Mutations in an antibody Fv directed at a bacterial ArsR family transcriptional regulator

Target sequence: MEEIFRALSSNIRLKILEYIADESRTVSDIVKRFSLTQPTISHHLKVLKKVGLIVERRYKKWVYYGLNHELFDNVKGFLEKLFKKGR

Starting Fv, heavy and light chains: VH: EVQLVQSGAEVKKPGDSLKISCKGSGYTFTNYVVGWVRQKPGKGLEWMGIILPYINLIRYSPSSLGQVSISVDKSISTAYLQWSSLKASDTAMYYCARLLRNPELGRDTGVPEYWGQGTLVTVSS VL: QSVLTQPPSVSAAPGQKVTISCSGSNSNIGADDVSWYQQLPETAPKLLIYENNKRPSGIPDRFSGSKSGTSATLGITGLQTGDEADYYCGTDDDSSDSYVFGTGTKVTVL

Predicted complex (target, then binder):
């Protein structure tokens, strides 16, 4: 849990997550969207992937990145438990 | 056993909305690409598009883009094809298919491997 | 529109050989692997050949595929009445970023 929140504590990583949330994207899509260098985007993707917040799949000739919805549901569930206890 | 079971035949009028379904069983539904194929009466097969639920990958053929919507409900292992306003030219048999995955390359392909039984949609005034 | 072209029909007597051509371009057959599908009357299509020449489990070896340049060929030897069907080629098309099917070939057993 701590490493997950550490990965989320970056403005650019939060924006990347929002961009891939409704549809998976390639590295090229993400580089174009944010106008950052490919090494910079690849670094942020690696950080997100290491903690399991994003997943990748090769479809035909391309690699696509999308959210790990299961992990986000776990984070949501953790936060919801805190609210129930605070009632 | 891998099965794709589609919703029943539909008779509609131009302007009607419609959502047809494709339920997958015998495999981990979210982990495979589902494709949609249409076949107009007496015509050949036409690719429509795909969805991979695992990463929310959606792609449309040029003829389907902006004309239909592809979606899933992961909780019931079901893919959908949806029109907001049907046209007479939408009369066709609609197939869903699970696409072939190459495990050696770790790669999803565009190749329909397992097919649903089809849903006949008839749109007439 | 970029479709794969097939002959409308072919026919032969039982036991004979038929071949079905599929003509494409550098953006599809020339760049991507070809698959073949059988559609028996009133049924869903079935995968016969993938990756140009590979057969899924359960497909007899009298069905064969090949590819050369921008064309592909399905071969059916030992033709049987149960082979009477429509046959489609299919491949990825890089120019439209979509999968495409051929125009279809009806095989008639005489």
């Amino acid at each position: 849990m701590e490493e997950i929140f550490r990965a989320l504590s970056s403005n650019i990583r939060l924006k990347i997550l929002e961009y891939i949330a409704d549809e998976s994207r390639t590295v090229s899509d993400i580089v174009k969207r944010f106008s950052l260098t490919q090494p910079t985007i690849s670094h942020h993707l690696k950080v997100l992937k290491k903690v399991g917040l994003i997943v990748e799949r090769r479809y035909k000739k391309w690699v696509y990145y999308g959210l790990n919805h299961e992990l986000f549901d776990n984070v949501k569930g953790f936060l919801e438990k805190l609210f129930k206890k605070g009632r | 056993e891998v099965q794709l079971v589609q919703s029943g035949a539909e008779v509609k009028k131009p302007g009607d909305s419609l959502k047809i379904s494709c339920k997958g069983s015998g495999y981990t539904f979210t982990n495979y690409v589902v494709g949609w194929v249409r076949q107009k009466p007496g015509k050949g097969l036409e690719w429509m598009g795909i969805i991979l639920p695992y990463i929310n990958l959606i792609r449309y053929s040029p003829s389907s883009l902006g004309q239909v919507s592809i979606s899933v409900d992961k909780s019931i292992s079901t893919a959908y094809l949806q029109w907001s306003s049907l046209k007479a030219s939408d009369t066709a048999m609609y197939y869903c298919a699970r696409l072939l995955r190459n495990p050696e390359l770790g790669r999803d392909t565009g190749v329909p491997e397992y097919w649903g039984q089809g849903t006949l949609v008839t749109v007439s005034s | 529109q970029s479709v794969l072209t097939q002959p409308p029909s072919v026919s032969a007597a039982p036991g004979q050989k038929v071949t079905i051509s599929c003509s494409g371009s550098n953006s599809n057959i020339g760049a991507d692997d070809v698959s073949w599908y059988q559609q028996l009357p009133e049924t869903a299509p079935k995968l016969l050949i993938y990756e140009n020449n590979k057969r899924p489990s359960g497909i007899p070896d009298r069905f064969s595929g090949s590819k050369s340049g921008t064309s592909a060929t399905l071969g059916i030897t030992g033709l049987q009445t149960g082979d009477e069907a429509d046959y489609y080629c299919g491949t990825d098309d890089d120019s439209s970023d979509s999968y495409v099917f051929g125009t279809g070939t009806k095989v008639t057993v005489l």

The site comprises target strand residues Val55, Arg57, Arg58, Tyr59, Tyr64 and Gly66, with loop residues Asp22, Ser24, Lys60 and Lys61. Numbering is sequential along each chain. All structures and binding changes are computed, not measured. Each variant is built on and compared with the baseline, the best design so far.

If heavy-chain Leu57Thr is engineered into the Fv, the target is predicted to find it a looser partner. Leucine lies against target Tyr59 and Tyr64, whereas threonine reaches only Tyr64. Heavy-chain Arg59 gains contacts nearby, but heavy-chain Asn31 and Asn56 lose hydrogen bonds. A polar hydroxyl may suit this aromatic patch poorly.

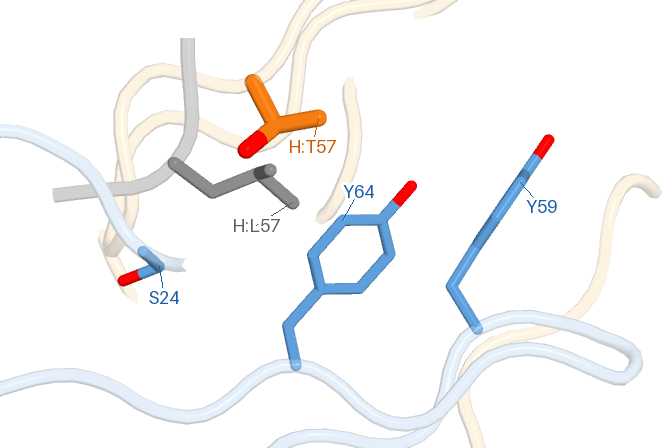
Heavy-chain Leu57Thr with target Ser24, Tyr59 and Tyr64, showing the old side chain in gray, the new in orange and target residues in blue. These views use one predicted model apiece and draw its polar contacts as dashes; the text counts only contacts that most of the models share.

What light-chain Asp32Asn does to predicted binding is leave it about as it is. The salt bridge to target Lys61 gives way to a marginal contact, so this charge pair appears dispensable. The baseline stays.

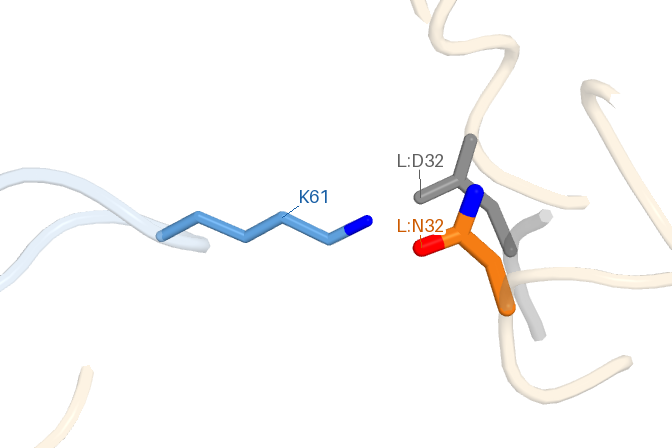
Light-chain Asp32Asn with target Lys61.

Against the baseline, heavy-chain Asn56Ala is predicted to leave binding essentially unchanged. Alanine gives up the hydrogen bond to the backbone of target Asp22 but keeps the backbone pairing with target Ser24, which needs no particular side chain. The mutation is not retained.

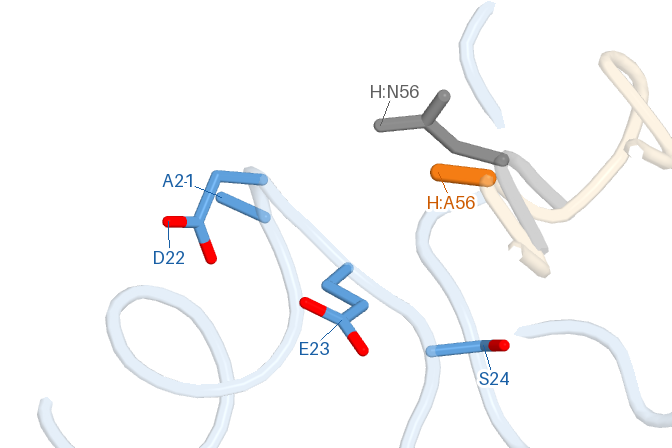
Heavy-chain Asn56Ala with target Ala21, Asp22, Glu23 and Ser24.

Adding heavy-chain Arg101Glu + light-chain Asp94Tyr should make binding far weaker, according to the prediction. In the baseline, Arg101 rests against target Arg57 despite their like charges, and Asp94 forms a salt bridge with target Lys61. Glutamate might seem the natural partner for arginine, but the variant cannot be placed reliably on the target, and neither mutation can be blamed alone.

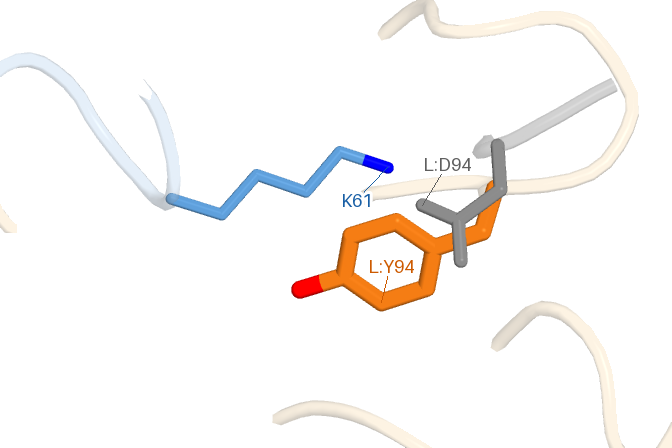
Light-chain Asp94Tyr with target Lys61.

With heavy-chain Asp108Phe + light-chain Asp32Lys, the modelled grip is far looser than before. Asp108 normally forms a salt bridge with target Arg57, touches Tyr59 and makes backbone hydrogen bonds to Arg58 and Lys60. No dependable complex emerges. Plausibly, phenylalanine disrupts that arrangement while the new lysine repels target Lys61.

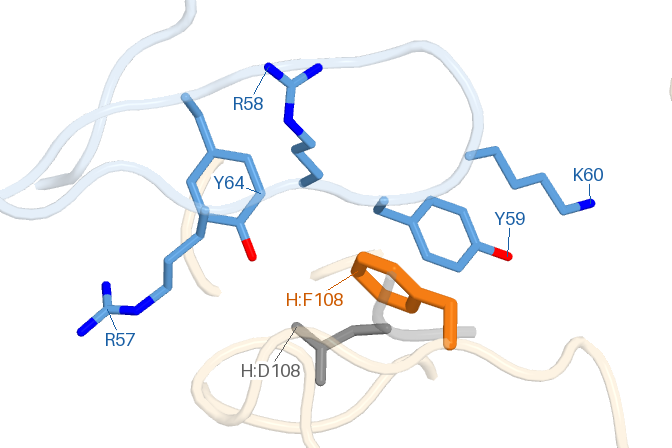
Heavy-chain Asp108Phe with target Arg57, Arg58, Tyr59, Lys60 and Tyr64.

In predicted binding, the heavy-chain Tyr54Gly variant is impaired. Tyrosine leans on target Val55, while glycine only grazes target Leu67 and His69. Heavy-chain Ile55 also loses target Tyr64, and heavy-chain Asn31 loses a hydrogen bond to target Arg57. Removing the side chain may leave the loop too flexible.

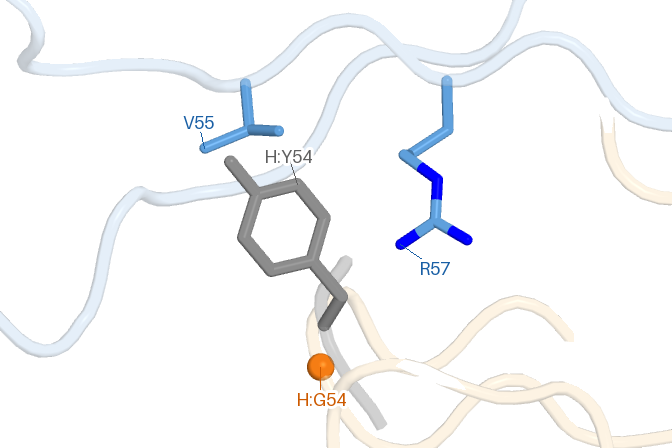
Heavy-chain Tyr54Gly with target Val55 and Arg57.

If heavy-chain Asn56Asp + Leu57Val is introduced, the target is expected to find the Fv a largely unchanged partner. Asp56 loses the hydrogen bonds to target Asp22 and Ser24, although heavy-chain Ile55 now bonds to Ser24. Valine, like threonine, keeps target Tyr64 and loses Tyr59. That loss alone therefore seems not to explain the threonine result, and nonpolar character may matter more. The baseline is kept.

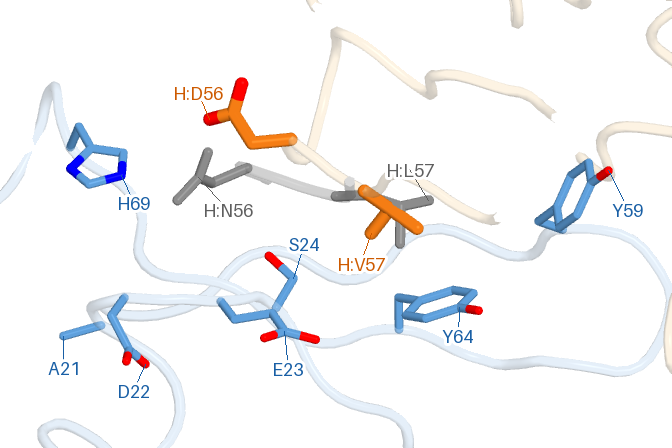
Heavy-chain Asn56Asp + Leu57Val with target Ala21, Asp22, Glu23, Ser24, Tyr59, Tyr64 and His69.

The predicted effect of heavy-chain Tyr54Val + light-chain Asp32Asn is to strengthen binding. Position 54 trades target Val55 for contact with target Arg57. Asn32 hydrogen-bonds to target Lys61, as does the backbone of light-chain Ala31, while heavy-chain Asn56 loses its pairing with target Ser24. Asp32Asn was neutral alone, which points to the valine or to the combination. Both mutations enter the baseline.

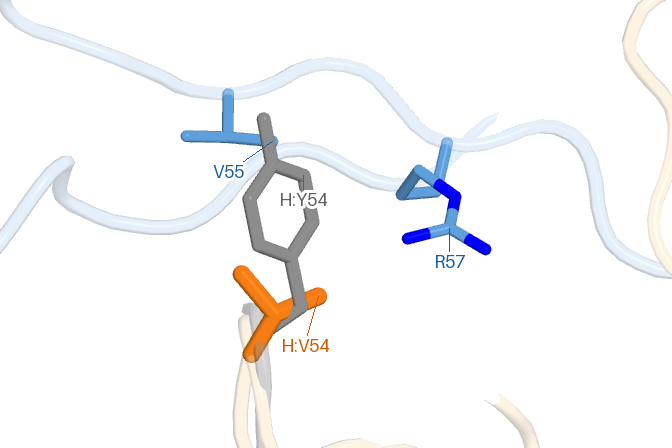
Heavy-chain Tyr54Val with target Val55 and Arg57.

Against this baseline, heavy-chain Leu52Tyr is predicted to give a poorer binder. Tyrosine preserves leucine's contact with target Arg57 and adds a hydrogen bond to it, but heavy-chain Asn31 loses its own bonds to that arginine. The larger ring probably disturbs an existing network for too little return.

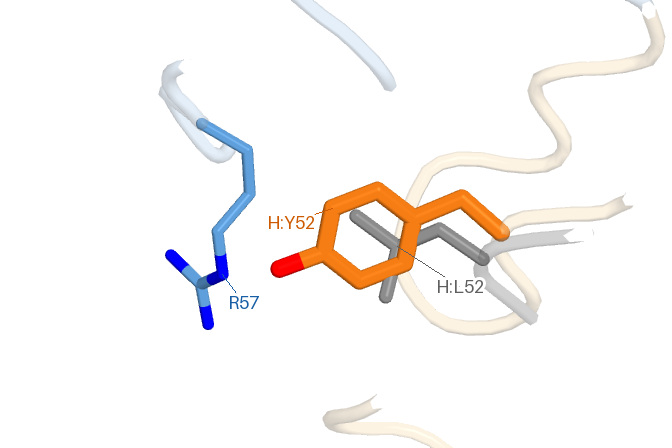
Heavy-chain Leu52Tyr with target Arg57.

Adding heavy-chain Leu52Gly + light-chain Asn32Ala should weaken predicted binding. Neither new residue holds a stable contact, so the leucine's support of target Arg57 and the asparagine's bond to target Lys61 both go. Heavy-chain Asn31 again releases Arg57, and new backbone bonds to target Ser24 evidently do not compensate. The two mutations cannot be separated, though both replacements of Leu52 suggest that leucine helps position Arg57.

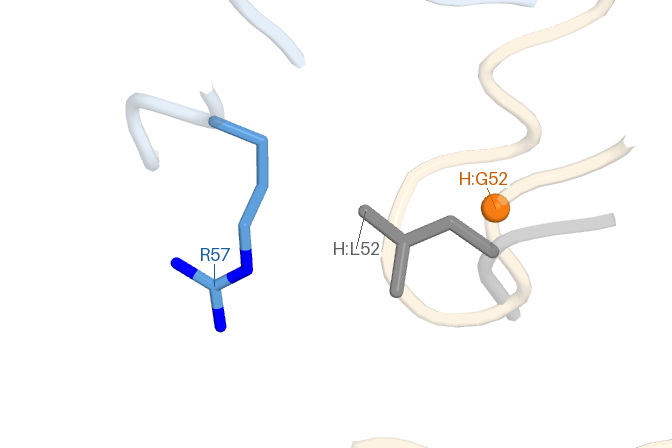
Heavy-chain Leu52Gly with target Arg57.

The heavy-chain Gly106Gln variant's computed grip is tighter than before. Glycine and glutamine alike only brush target Arg58, so the contacts do not explain the gain. Glutamine may restrict the flexibility of the CDR-H3 loop. The mutation is carried forward.

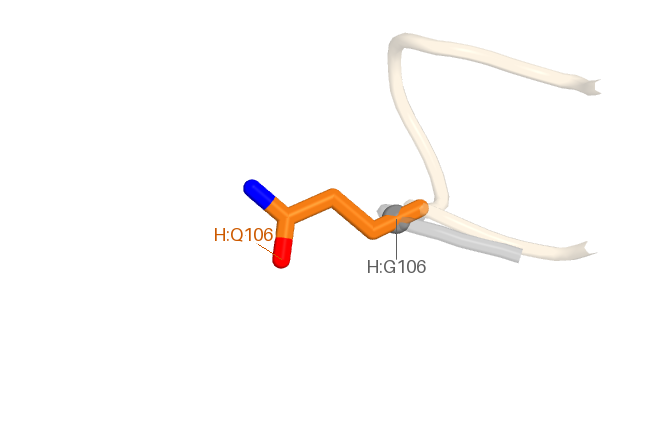
Heavy-chain Gly106Gln, with no target residue near enough to be drawn.

As for binding, the heavy-chain Asp108Thr + light-chain Asp92Ser variant is predicted to be impaired. Thr108 keeps the backbone bonds to target Arg58 and Lys60 and the contact with Tyr59, and Ser92 still touches Lys60. However, the salt bridges to target Arg57 and Lys60 vanish, along with a backbone bond from heavy-chain Asn31 to Arg57. Lost charge pairing is the likely cost, although each aspartate's share is unknown.

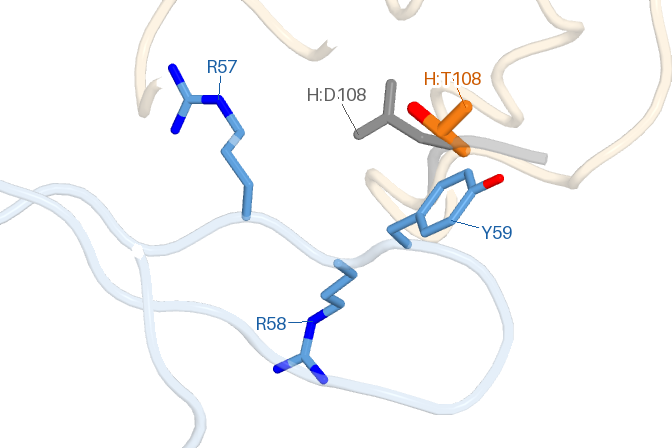
Heavy-chain Asp108Thr with target Arg57, Arg58 and Tyr59.

If heavy-chain Thr109Asn + light-chain Asp94Trp is engineered in, the target is predicted to find the Fv a far looser partner. Position 109 gives up only a faint contact with target Tyr59. Tryptophan lies against target Lys61 but cannot replace the salt bridge, and light-chain Asn32 loses its bond to the same lysine. The contacts point toward position 94 without isolating it.

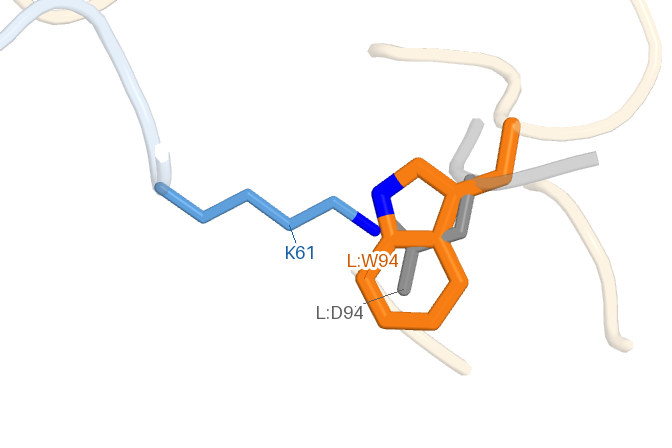
Light-chain Asp94Trp with target Lys61.

What heavy-chain Ile50Tyr + Arg59Trp does to modelled binding is weaken it greatly. In the baseline, Ile50 sits against target Tyr59 and Arg59 hydrogen-bonds to target Tyr64. The variant's position on the target is uncertain, so its contacts cannot be read. The added rings may crowd a surface already occupied by the target's tyrosines.

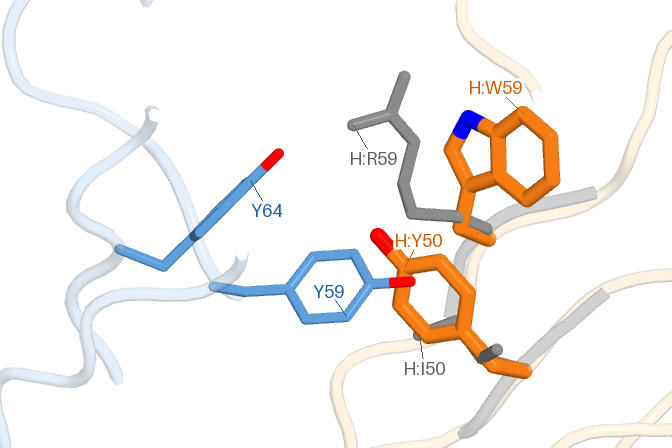
Heavy-chain Ile50Tyr + Arg59Trp laid onto the baseline's pose, with target Tyr59 and Tyr64.

Relative to the baseline, light-chain Asp92Tyr is predicted to give a far poorer binder. Tyrosine still touches target Lys60 but forms no salt bridge, and light-chain Asn32 loses its bond to target Lys61. A new backbone bond from heavy-chain Thr109 to Lys60 does not make up for this. The single mutation suggests that Lys60 is best met by a small acidic side chain here.

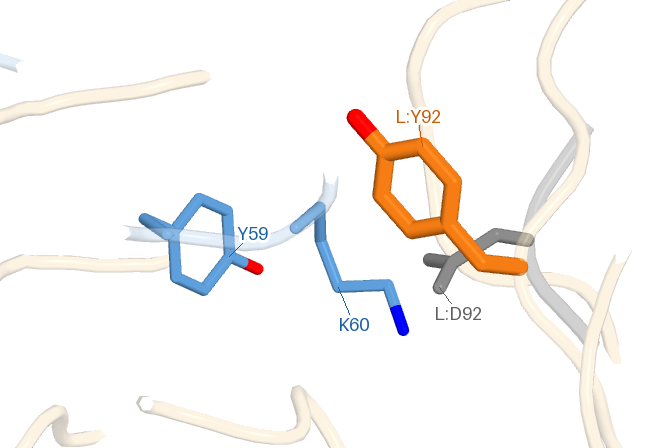
Light-chain Asp92Tyr with target Tyr59 and Lys60.

Adding heavy-chain Arg59Ser should make predicted binding far weaker. Serine is probably too short to reproduce the arginine's hydrogen bond to target Tyr64, and no reliable binding geometry is found. Crowding cannot account for this result, so the arginine itself appears important, and its loss may also explain the Arg59Trp pair.

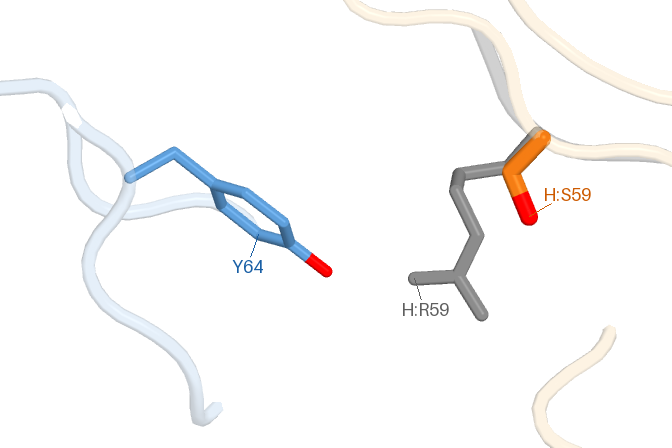
Heavy-chain Arg59Ser laid onto the baseline's pose, with target Tyr64.

With heavy-chain Gly110Gln + light-chain Asp94Tyr, the expected grip is far looser than before. Where glycine only skims target Lys60, glutamine contacts it and hydrogen-bonds to target Tyr59, and light-chain Asp97 gains a salt bridge to Lys60. Yet Tyr94 and light-chain Asn32 both let go of target Lys61, and heavy-chain Asp108 loses its backbone bond to Lys60. Every aromatic replacement of Asp94 so far accompanies a large decline, though always alongside another mutation.

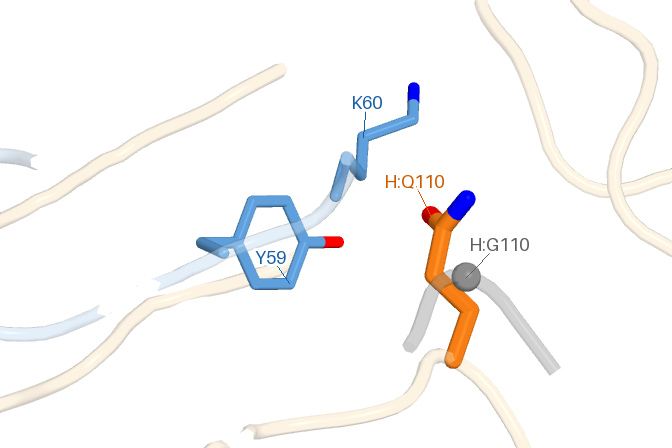
Heavy-chain Gly110Gln with target Tyr59 and Lys60.

In computed binding, the heavy-chain Leu99Asn + Pro103Glu variant is improved. Neither position has a lasting contact with the target before or after. Elsewhere, light-chain Asp97 gains a salt bridge to target Lys60, and heavy-chain Arg107 no longer holds its charge close to that of target Arg58. The effect is presumably indirect, through loop shape or added negative charge, and cannot be assigned to either mutation. Both are kept.

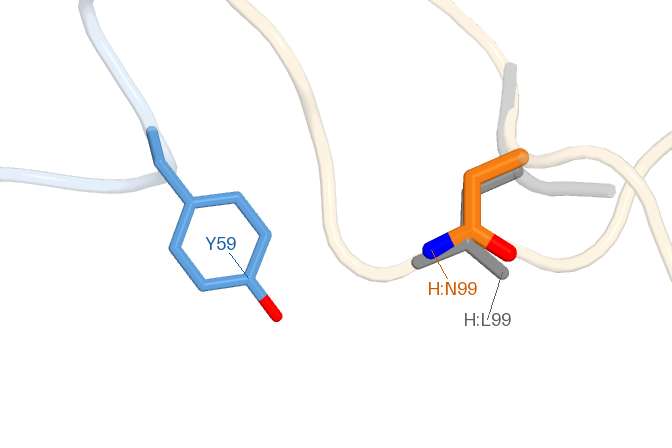
Heavy-chain Leu99Asn with target Tyr59.

The best design overall carries heavy-chain Tyr54Val + Leu99Asn + Pro103Glu + Gly106Gln and light-chain Asp32Asn. It is predicted to bind far better than the starting Fv, and its interface is modelled with confidence.

Final sequence: VH: EVQLVQSGAEVKKPGDSLKISCKGSGYTFTNYVVGWVRQKPGKGLEWMGIILPVINLIRYSPSSLGQVSISVDKSISTAYLQWSSLKASDTAMYYCARNLRNEELQRDTGVPEYWGQGTLVTVSS VL: QSVLTQPPSVSAAPGQKVTISCSGSNSNIGANDVSWYQQLPETAPKLLIYENNKRPSGIPDRFSGSKSGTSATLGITGLQTGDEADYYCGTDDDSSDSYVFGTGTKVTVL

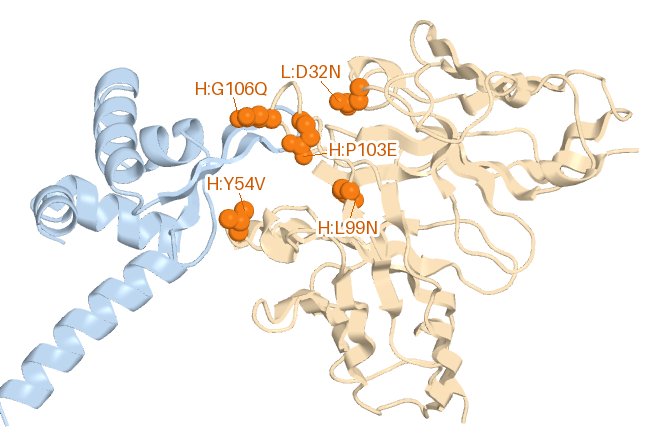
The whole final complex, with the target in pale blue, the binder in pale orange and side chains that differ from the start as orange spheres.

The predictions favor a binder that meets this target's basic residues with well-placed acids. Heavy-chain Asp108 pairs with target Arg57 while its backbone bonds to Arg58 and Lys60. Light-chain Asp92 and Asp97 engage target Lys60, and light-chain Asp94 engages target Lys61, where a neutral hydrogen bond from light-chain Asn32 is sufficient as support. Of these acids, only Asp92 is tested alone.

Beside the charged patch, the predictions favor aliphatic heavy-chain residues: Val33, Ile50 and Leu57 against target Tyr59, Leu52 and Val54 against target Arg57, and Ile55 across target Val55 and Tyr64. Heavy-chain Asn31 supplies hydrogen bonds to target Arg57. Heavy-chain position 59 appears to need its arginine, which in the final model forms a salt bridge with target Glu23. Heavy-chain position 56 is tolerant, and CDR-H3 positions with little direct contact offer room for predicted gains.

The predictions disfavor aromatic rings in place of the interface aspartates or heavy-chain Leu52, glycine in the contacting part of CDR-H2, and threonine at heavy-chain position 57. They also argue against gaining a new contact at the expense of the existing bonds to target Arg57, Lys60 and Lys61.